Side-chain preferences of an antibody Fv designed against L-fucose mutarotase

The target is a bilaterian L-fucose mutarotase: MTEVDILADVNFPTSSICQCGPVEIRADGLGIPQLLEAILKLLPLDTYVESPAAVMELVPSDKERGLQTAVWKEYESILFRASCTKALAKIERFEFYERAKKAFAVVATGEMALYGNLILKKGVLALSPP

The starting Fv is: VH: QVQLQQSGAELVKPGASVKLSCKASGYTFRYYEMNWVRQRPEQGLEWIGWILAAFGITQYNEKFKGKATLTTDTSSSTAYMQLSRLTSEDSAVYFCARDEHGMDLDYWGQGTLVTVSA VL: DIVMTQSPATLSVTPGDRVSLSCRASQSIGKILHWYQQKSHESPRLLIKYTNILESGIPSRFSGSGSGSDFTLSINSVEPEDVGVYYCQNAAGSSMTFGAGTKLELK

A model of the two together, with the target as the first chain:
């Protein structure tokens, strides 16, 4: 069974989303890149899905104005170093919230980056086929 | 045209509650966050919280948890804020203001004056 | 909470002056800072988002700069209609916070 978790930036409505079901975990002193790196050393992502990691796509107003999302490049680097070669998916805001409501846990972090929220699909350790 | 039309001034006694309204028009109400902002006399702006109608999702300034409650009625495109256990410190103008995401409040209502007086 | 400190509290100007309004955050907020103008008896009006992106319909004499914890709103040539209070707003924290405002008035 694939476990879906959210690493939430400071602007994410974590408590409100967690009223829908997810376990609320507080990690207020950590950034998401630090936490992601630590998680990937302990648990692999689900390699059987197309998008084991995803971010929230910029809303039209922010996309139109060219808002920069430098933290996404940090995520891609960390994922690559952990042997996750699948692209970082970008999920529309409403769809992101729908997935978040169905997650196992939301980890509220101290990440200040706007659009820093990260969906992870964690799985069992991947086995190389013989 | 985007418009946010707020309810009229309120004169209330300490300890009472009041429910303010903000009627939106000119856009897809359920898609945008509705924020509430307080401005006390001779003081700046204080963010209270926001609500996203599509999901009933809210986020509050910790200072206002237990004081303010945000709700919506999507069928009438109206956001509400109930203020509880009012004191003289709650006398202020209360604005509703919209953002899509990122807390950049691009359209504001005209404000509702709440006066708490014995 | 992230405290936003604006200076000066009041700035007296003559039309045509170039002015700069300062906003300092108590900790780094990157570029996630917005500026608002509030004229007397009016609601606030969004001027600049994300430090330096001018909102549609705002005159080009307004500009913003800064990063981290120090930000500036500049008006290249002040006009009489620019009288009002200017607020900076941190949008990077879990609780959005505003500065106390800078009042811009004519001499």
């Amino acid at each position: 069974m694939t476990e879906v978790d959210i690493l939430a930036d400071v602007n994410f409505p974590t408590s409100s989303i967690c009223q829908c079901g997810p376990v609320e975990i507080r990690a207020d002193g950590l950034g998401i890149p630090q936490l992601l790196e630590a998680i990937l050393k302990l648990l692999p992502l689900d390699t059987y899905v197309e998008s084991p990691a995803a971010v929230m796509e910029l809303v039209p107003s922010d996309k139109e104005r060219g808002l920069q999302t430098a933290v996404w490049k940090e995520y891609e680097s960390i994922l690559f170093r952990a042997s996750c070669t699948k692209a970082l998916a970008k999920i529309e805001r409403f769809e992101f919230y729908e997935r978040a409501k169905k997650a196992f846990a939301v980890v509220a972090t101290g990440e200040m980056a706007l659009y820093g929220n990260l969906i992870l699909k964690k799985g069992v350790l991947a086995l190389s086929p013989p | 045209q985007v418009q946010l039309q707020q309810s009229g001034a309120e004169l209330v006694k300490p300890g009472a509650s009041v429910k303010l309204s903000c009627k939106a028009s000119g856009y897809t109400f359920r898609y945008y966050e509705m924020n509430w902002v307080r401005q006390r006399p001779e003081q700046g702006l204080e963010w209270i919280g926001w609500i996203l109608a599509a999901f009933g999702i809210t986020q509050y300034n910790e200072k206002f948890k237990g004081k303010a409650t945000l709700t919506t009625d999507t069928s009438s495109s109206t956001a509400y804020m109930q203020l509880s256990r009012l004191t003289s410190e709650d006398s202020a103008v209360y604005f509703c203001a919209r953002d899509e995401h990122g807390m950049d409040l691009d359209y504001w209502g005209q404000g509702t004056l709440v006066t708490v007086s014995a | 909470d992230i405290v936003m400190t604006q200076s000066p509290a009041t700035l007296s100007v003559t039309p045509g002056d170039r002015v700069s309004l300062s906003c300092r955050a108590s900790q780094s907020i990157g570029k996630i800072l917005h500026w608002y103008q509030q004229k007397s008896h009016e609601s606030p009006r969004l001027l600049i988002k994300y430090t330096n992106i001018l909102e549609s319909g705002i005159p080009s004499r307004f500009s913003g700069s800064g990063s981290g914890s120090d930000f500036t709103l500049s008006i290249n040539s002040v006009e009489p209609e620019d009288v009002g209070v200017y607020y900076c707003q941190n949008a990077a924290g879990s609780s959005m916070t505003f500065g106390a405002g800078t009042k811009l008035e004519l001499k």

Binder residues carry H: (heavy chain) or L: (light chain), target residues carry no prefix, and numbering is sequential along each chain. The site combines a hydrophobic patch (P13, F94, Y97), facing CDR-H2, with a mixed surface (V59, S61, R93, Y115), facing CDR-H3. The light chain meets D62, R65 and L114. Every structure and binding outcome here is computed rather than measured. Each variant is built on and compared with the best design so far, called the template.

The first variant combines L:S28->Y and L:S94->E, replacing serines that graze M112 and V10, respectively. Our model estimates that the pair diminishes binding. L:Y28 rests on M112 and L:E94 hydrogen-bonds to the T14 backbone, but heavy-chain contacts with F94, S61 and R93 are lost, suggesting that the gains come at the heavy chain's expense.

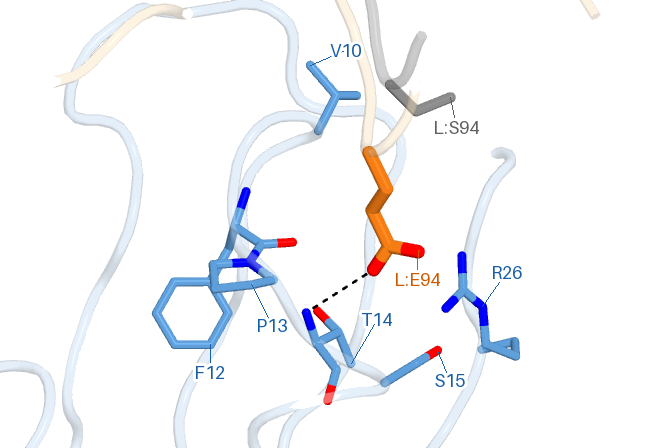
L:S94->E near V10 and T14, with the old side chain gray, the new one orange and target residues blue. Each close-up shows one of several predicted models, with close polar atoms joined by dashes; the text goes by what most predictions agree on, which may be fewer bonds.

H:F55->V replaces a ring lying against F94, Y97 and E98, while H:M103->N alters a residue without lasting contact. Under these swaps, the interface is predicted to become stronger, and both enter the template. H:V55 retains F94 and Y97, its backbone bonds to K101, and H:H101 gains a hydrogen bond to R93. The compact valine may let the loop settle closer, although neither swap is tested alone.

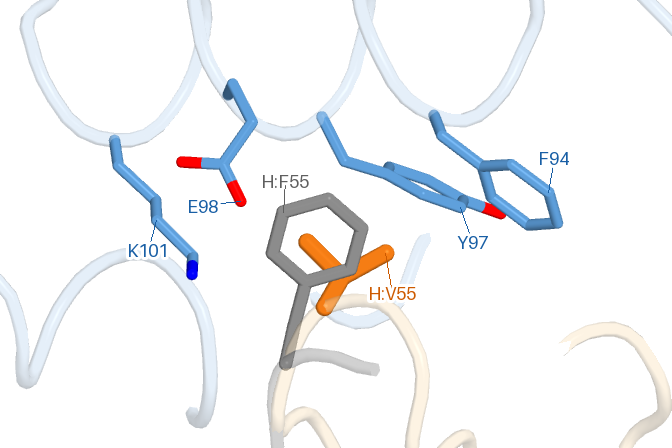
H:F55->V beside F94, Y97, E98 and K101.

H:Q59->I and L:S94->M change residues bonded to the backbones of F12 and V10, respectively. When evaluated, the pair hurts predicted binding. L:M94 lies against N11, F12 and P13, but both hydrogen bonds disappear and H:W50 leaves P13. Added nonpolar contact apparently fails to repay these losses.

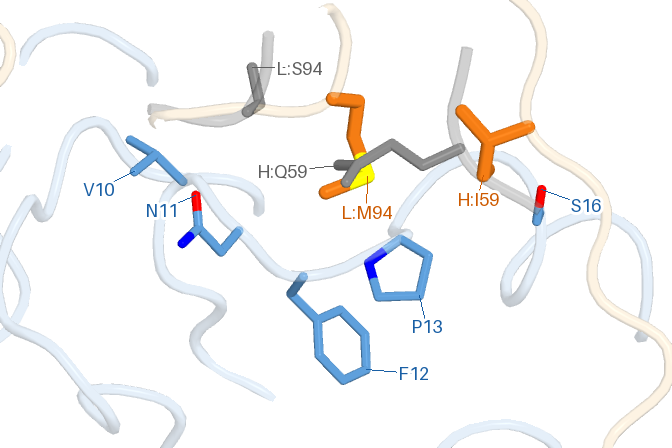
L:S94->M and H:Q59->I around V10, F12 and P13.

H:I57->F enlarges a residue touching P13 and Y97, and H:T58->G strips one whose backbone bonds to S16. Our model estimates that this greatly diminishes binding. No reliable complex emerges, so crowding by the ring and loosening by glycine remain conjectures.

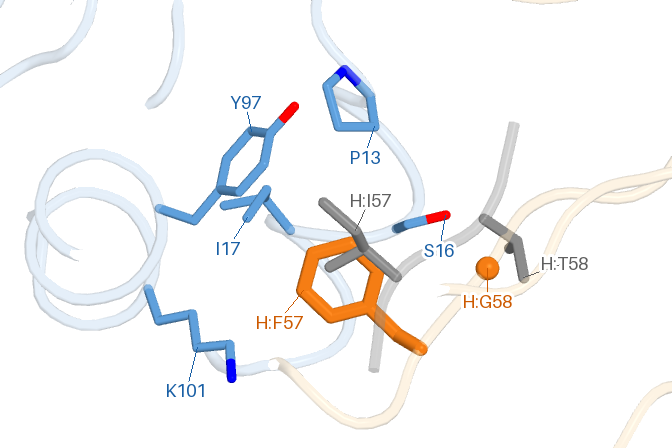
H:I57->F and H:T58->G near P13, S16 and Y97.

H:L52->I and H:V55->H alter residues covering F94 and Y97, while L:S28->T and L:G93->L alter ones brushing M112 and the V10 loop. The modelled interface becomes far weaker. The Fv cannot be placed with confidence, perhaps because the aromatic patch is sensitive to its partners' shape and polarity.

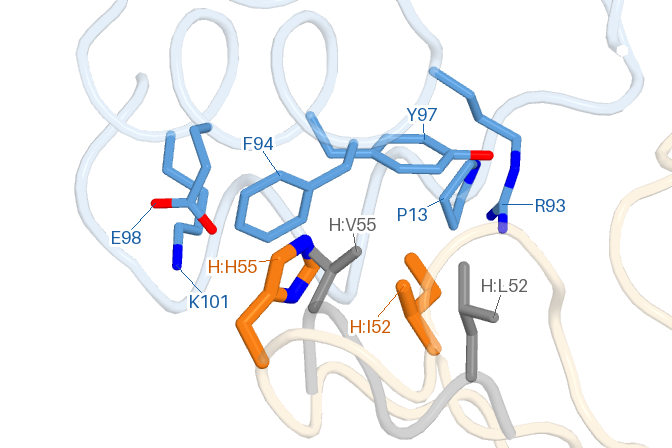
H:V55->H and H:L52->I facing F94 and Y97.

The next variant joins H:A54->Y, H:H101->I, H:D104->N and L:A92->T. In the template, H:A54 touches F94, H:H101 meets V59, R93 and Y115, H:D104 has no stable partner, and L:A92 skims N11 and M112. On evaluation, the set hurts predicted binding. H:Y54 and H:I101 preserve the packing and L:T92 reaches V10 and M112, but hydrogen bonds to R93 and the S61 backbone vanish, as does some packing on Y97 and R65. These scattered losses may outweigh the gains.

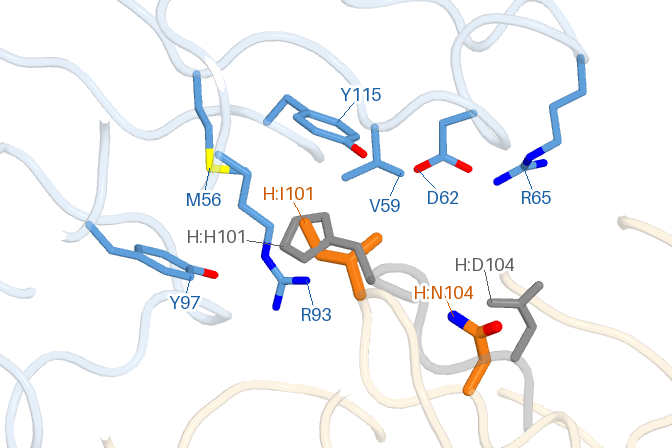
H:H101->I and H:D104->N near V59, D62, R93 and Y115.

L:Y50->W replaces a ring resting on R65 and L114, and L:S94->W a serine bonded to V10 backbone to backbone. Our model estimates that the pair sharply diminishes binding. There is no dependable structure to inspect, but the indoles may be too bulky here.

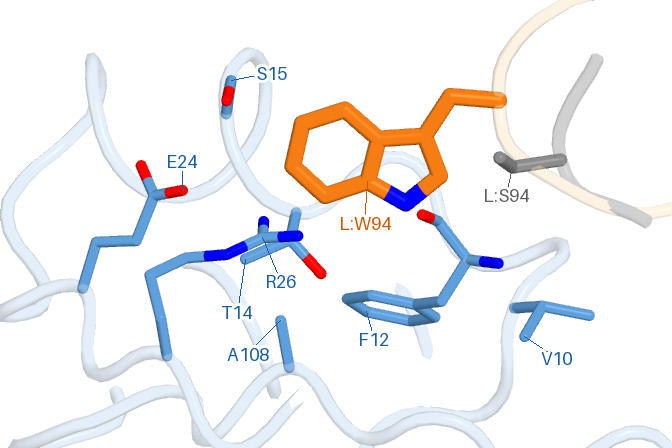
L:S94->W near V10, F12 and T14.

H:L52->Y changes a partner of F94 and Y97, and L:S28->K a marginal neighbour of M112. Under these swaps, the interface is expected to become much weaker. The binding geometry is unresolved, though tyrosine plausibly overfills the space that leucine occupies.

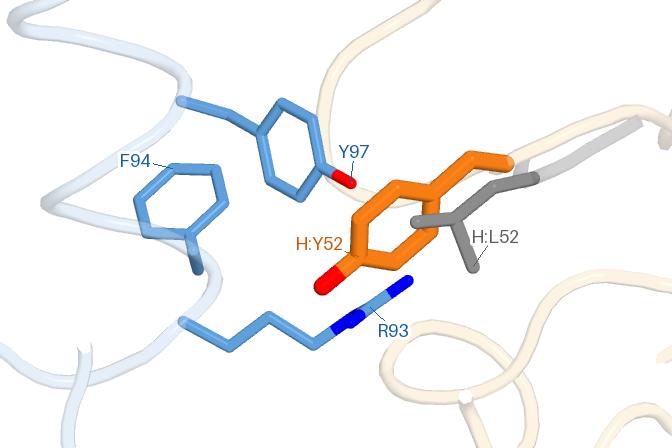
H:L52->Y beside R93, F94 and Y97.

H:Y31->P replaces a ring touching F94, alongside H:D104->N at a position without steady contact. Evaluation predicts that the pair hurts binding. Proline still meets F94, but H:E100 loses its bond to the S61 backbone. Either a stiffened CDR-H1 or the missing charge in CDR-H3 could be responsible.

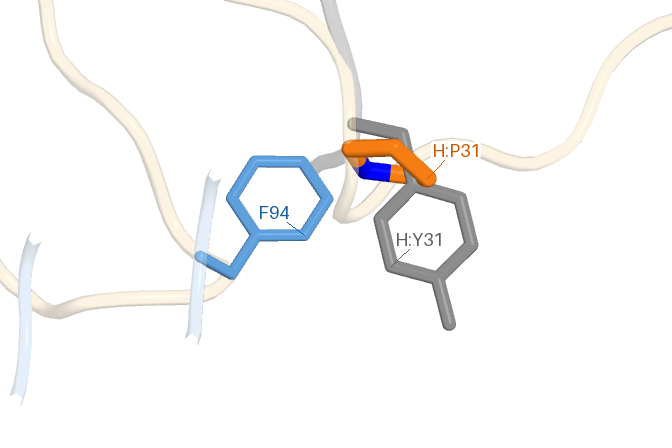
H:Y31->P against F94.

H:Y31->R, H:E33->M, H:I57->N and H:E100->G come together. H:Y31 touches F94, H:E33 forms a salt bridge with R93, H:I57 meets P13 and Y97, and H:E100 engages V59, S61 and R93. Our model estimates that the set severely diminishes binding. No credible arrangement results. Removing acids and adding arginine near R93 is probably unfavorable, as is placing asparagine on the hydrophobic patch.

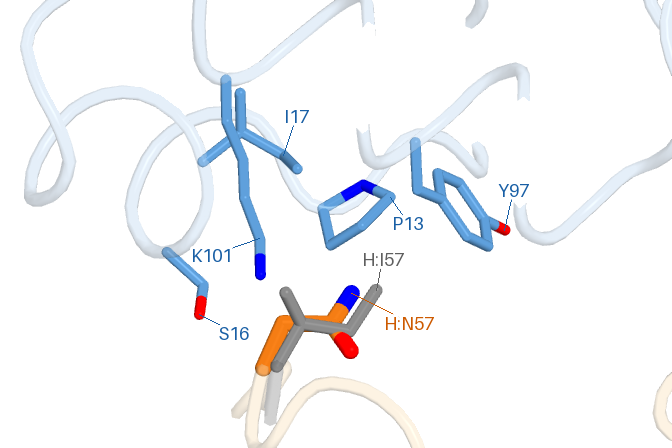
H:I57->N near P13 and Y97, laid onto the template's pose.

Another variant carries H:Y31->H, H:V55->P, H:I57->V and H:Q59->G, at positions that together contact F12, P13, F94, Y97 and K101. The predicted interface becomes far weaker. New contacts cannot be assigned, but proline and glycine may distort CDR-H2 while the shorter valine thins its packing.

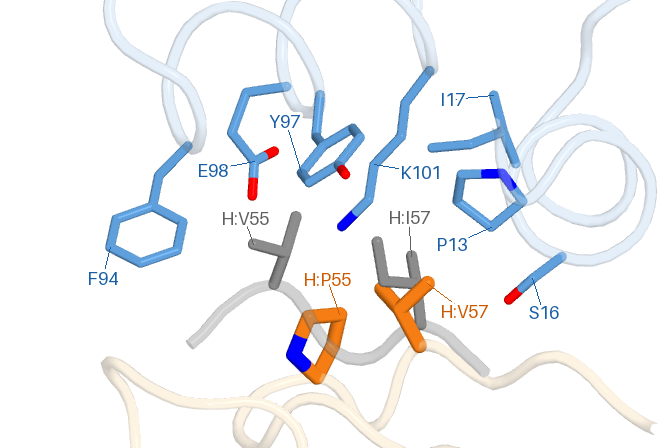
H:V55->P and H:I57->V near P13, F94 and Y97, overlaid on the template's pose.

H:A54->K lengthens a residue touching F94, and H:G56->D adds an acid where glycine grazes S16. When evaluated, the pair helps predicted binding and joins the template. Both positions keep the same contacts, and L:Y50 gains a hydrogen bond to R65. Lysine's hydrocarbon stem can lie along an aromatic ring, but the local contacts do not explain the improvement.

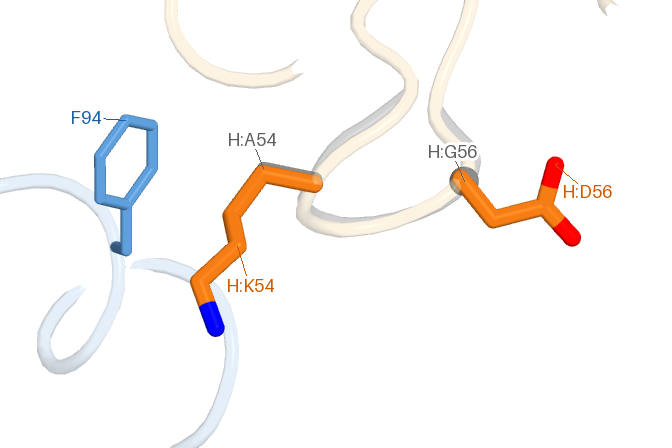
H:A54->K and H:G56->D with F94.

H:Y31->S replaces a partner of R93 and F94, L:I32->L one of L114, and H:N103->D and L:A91->N faint neighbours of N11. Our model estimates that binding hardly changes, so the template stays. H:S31 and L:L32 preserve their contacts, suggesting that H:31 needs no ring. H:D103 bonds to S61 but approaches the like-charged D62, effects that may cancel.

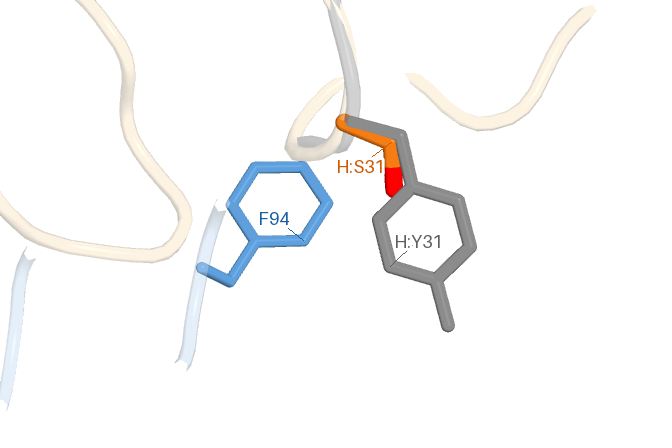
H:Y31->S against F94.

H:T58->I alters the residue whose backbone bonds to S16, and H:H101->F the one now nestled among M56, V59, R93 and Y115. The modelled interface becomes neither stronger nor weaker, and neither swap is kept. Those contacts all persist, presumably because phenylalanine fills histidine's place and a backbone bond does not require threonine. Elsewhere, new contacts with I17 and N11 accompany a lost bond to R65.

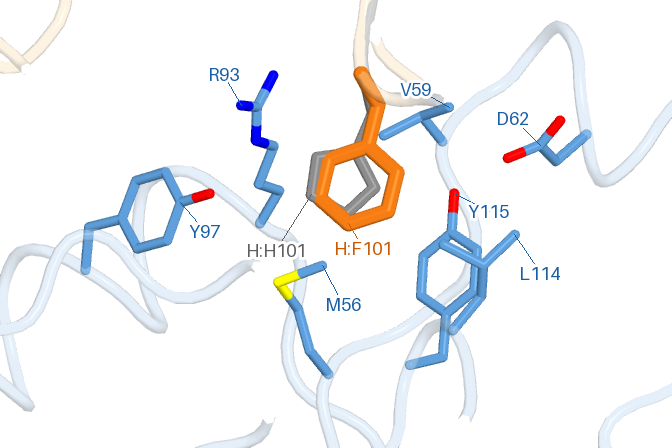
H:H101->F among M56, V59, R93 and Y115.

H:Y31->M and H:V55->E change residues on F94, H:H101->L the ring beside V59 and Y115, and L:Y50->W the partner of R65 and L114. Evaluation predicts that the set badly hurts binding. Without a trustworthy complex the cause is uncertain, but glutamate may repel E98, and L:W50 also appears in an earlier large loss.

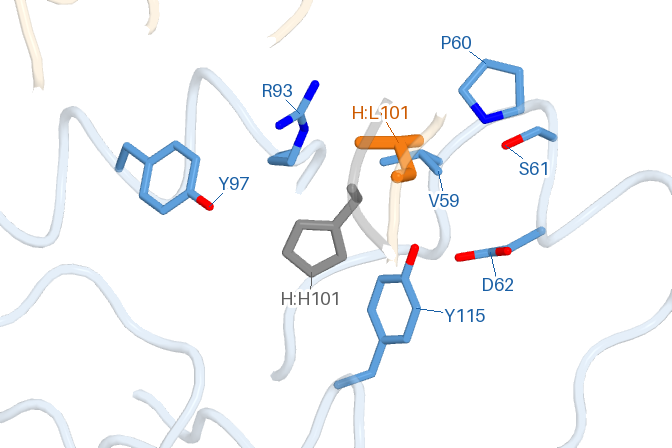
H:H101->L near V59, R93 and Y115, laid onto the template's pose.

H:Y31->W, H:T58->Y and L:I32->F enlarge residues contacting F94, S16 and L114, respectively, while H:E100->M removes an acid bonded to S61. Our model estimates that binding is essentially unchanged, and the template stands. H:M100 keeps V59 but loses the bonds to S61 and R93, whereas H:Y58 adds packing on S16 and a bond to Q19, possibly compensating.

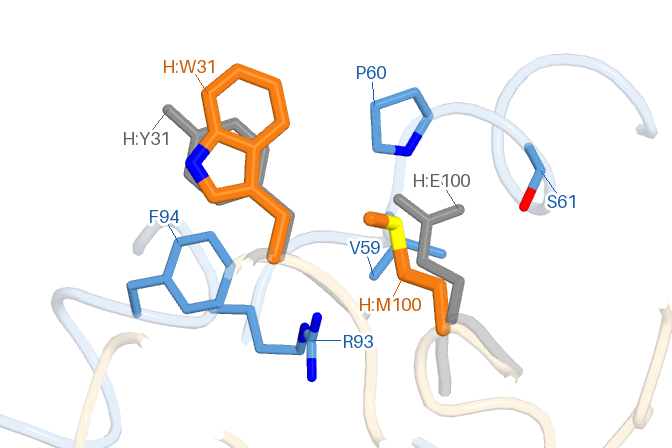
H:E100->M and H:Y31->W near V59, S61, R93 and F94.

H:Y31->D, H:H101->F, H:L105->F and L:A92->L are combined next. H:Y31 contacts R93 and F94, H:H101 sits among M56, V59, R93 and Y115, H:L105 has no lasting contact, and L:A92 skims V10, N11 and M112. Under these swaps, the interface is predicted to become stronger, and all are kept. H:D31 retains only F94, H:F101 keeps its neighbours, and H:F105 remains off the target. L:L92 presses against V10 and M112, and the L:G93 backbone bonds to N11, although some contact with R65 is lost. Fuller hydrophobic packing and an acid near R93 may contribute, but no swap is isolated.

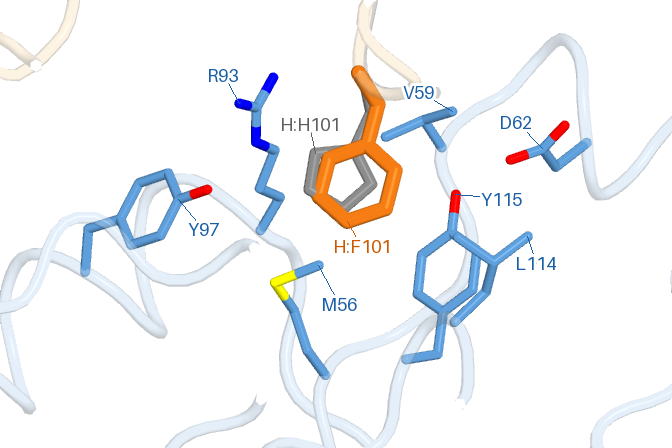
H:H101->F beside M56, V59, R93 and Y115.

This variant is the best overall, with a confidently modelled interface and far better predicted binding than the start. It carries H:Y31->D, H:A54->K, H:F55->V, H:G56->D, H:H101->F, H:M103->N, H:L105->F and L:A92->L.

Its sequence is: VH: QVQLQQSGAELVKPGASVKLSCKASGYTFRDYEMNWVRQRPEQGLEWIGWILAKVDITQYNEKFKGKATLTTDTSSSTAYMQLSRLTSEDSAVYFCARDEFGNDFDYWGQGTLVTVSA VL: DIVMTQSPATLSVTPGDRVSLSCRASQSIGKILHWYQQKSHESPRLLIKYTNILESGIPSRFSGSGSGSDFTLSINSVEPEDVGVYYCQNALGSSMTFGAGTKLELK

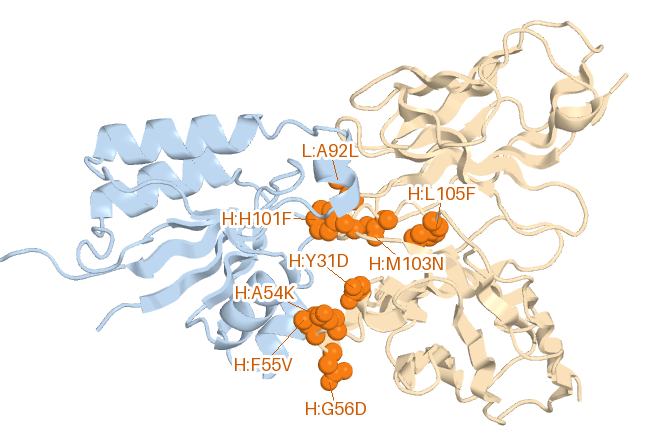
The whole final complex, with the target pale blue, the binder pale orange and side chains differing from the start as orange spheres.

Against this target, the predictions favor compact aliphatic residues (H:L52, H:V55, H:I57) over the F94 and Y97 patch, with H:W50 covering P13. They favor a ring at H:101 among M56, V59, R93 and Y115, and nonpolar cover for V10, M112 and L114 from L:L92, L:I32 and L:Y50. Polar contacts surround this packing: the acid H:E33 pairs with R93, H:E100 bonds to S61, and the backbones of H:V55, H:T58, L:G93 and L:S94 hold K101, S16, N11 and V10. H:31 accepts very different side chains, and H:58 tolerates larger ones. Although the evidence comes from combined swaps, the predictions argue against new proline or glycine in the contacting loops, larger rings at H:52, H:57 or L:50, polar residues at H:55 or H:57, and bulky replacements for L:S94.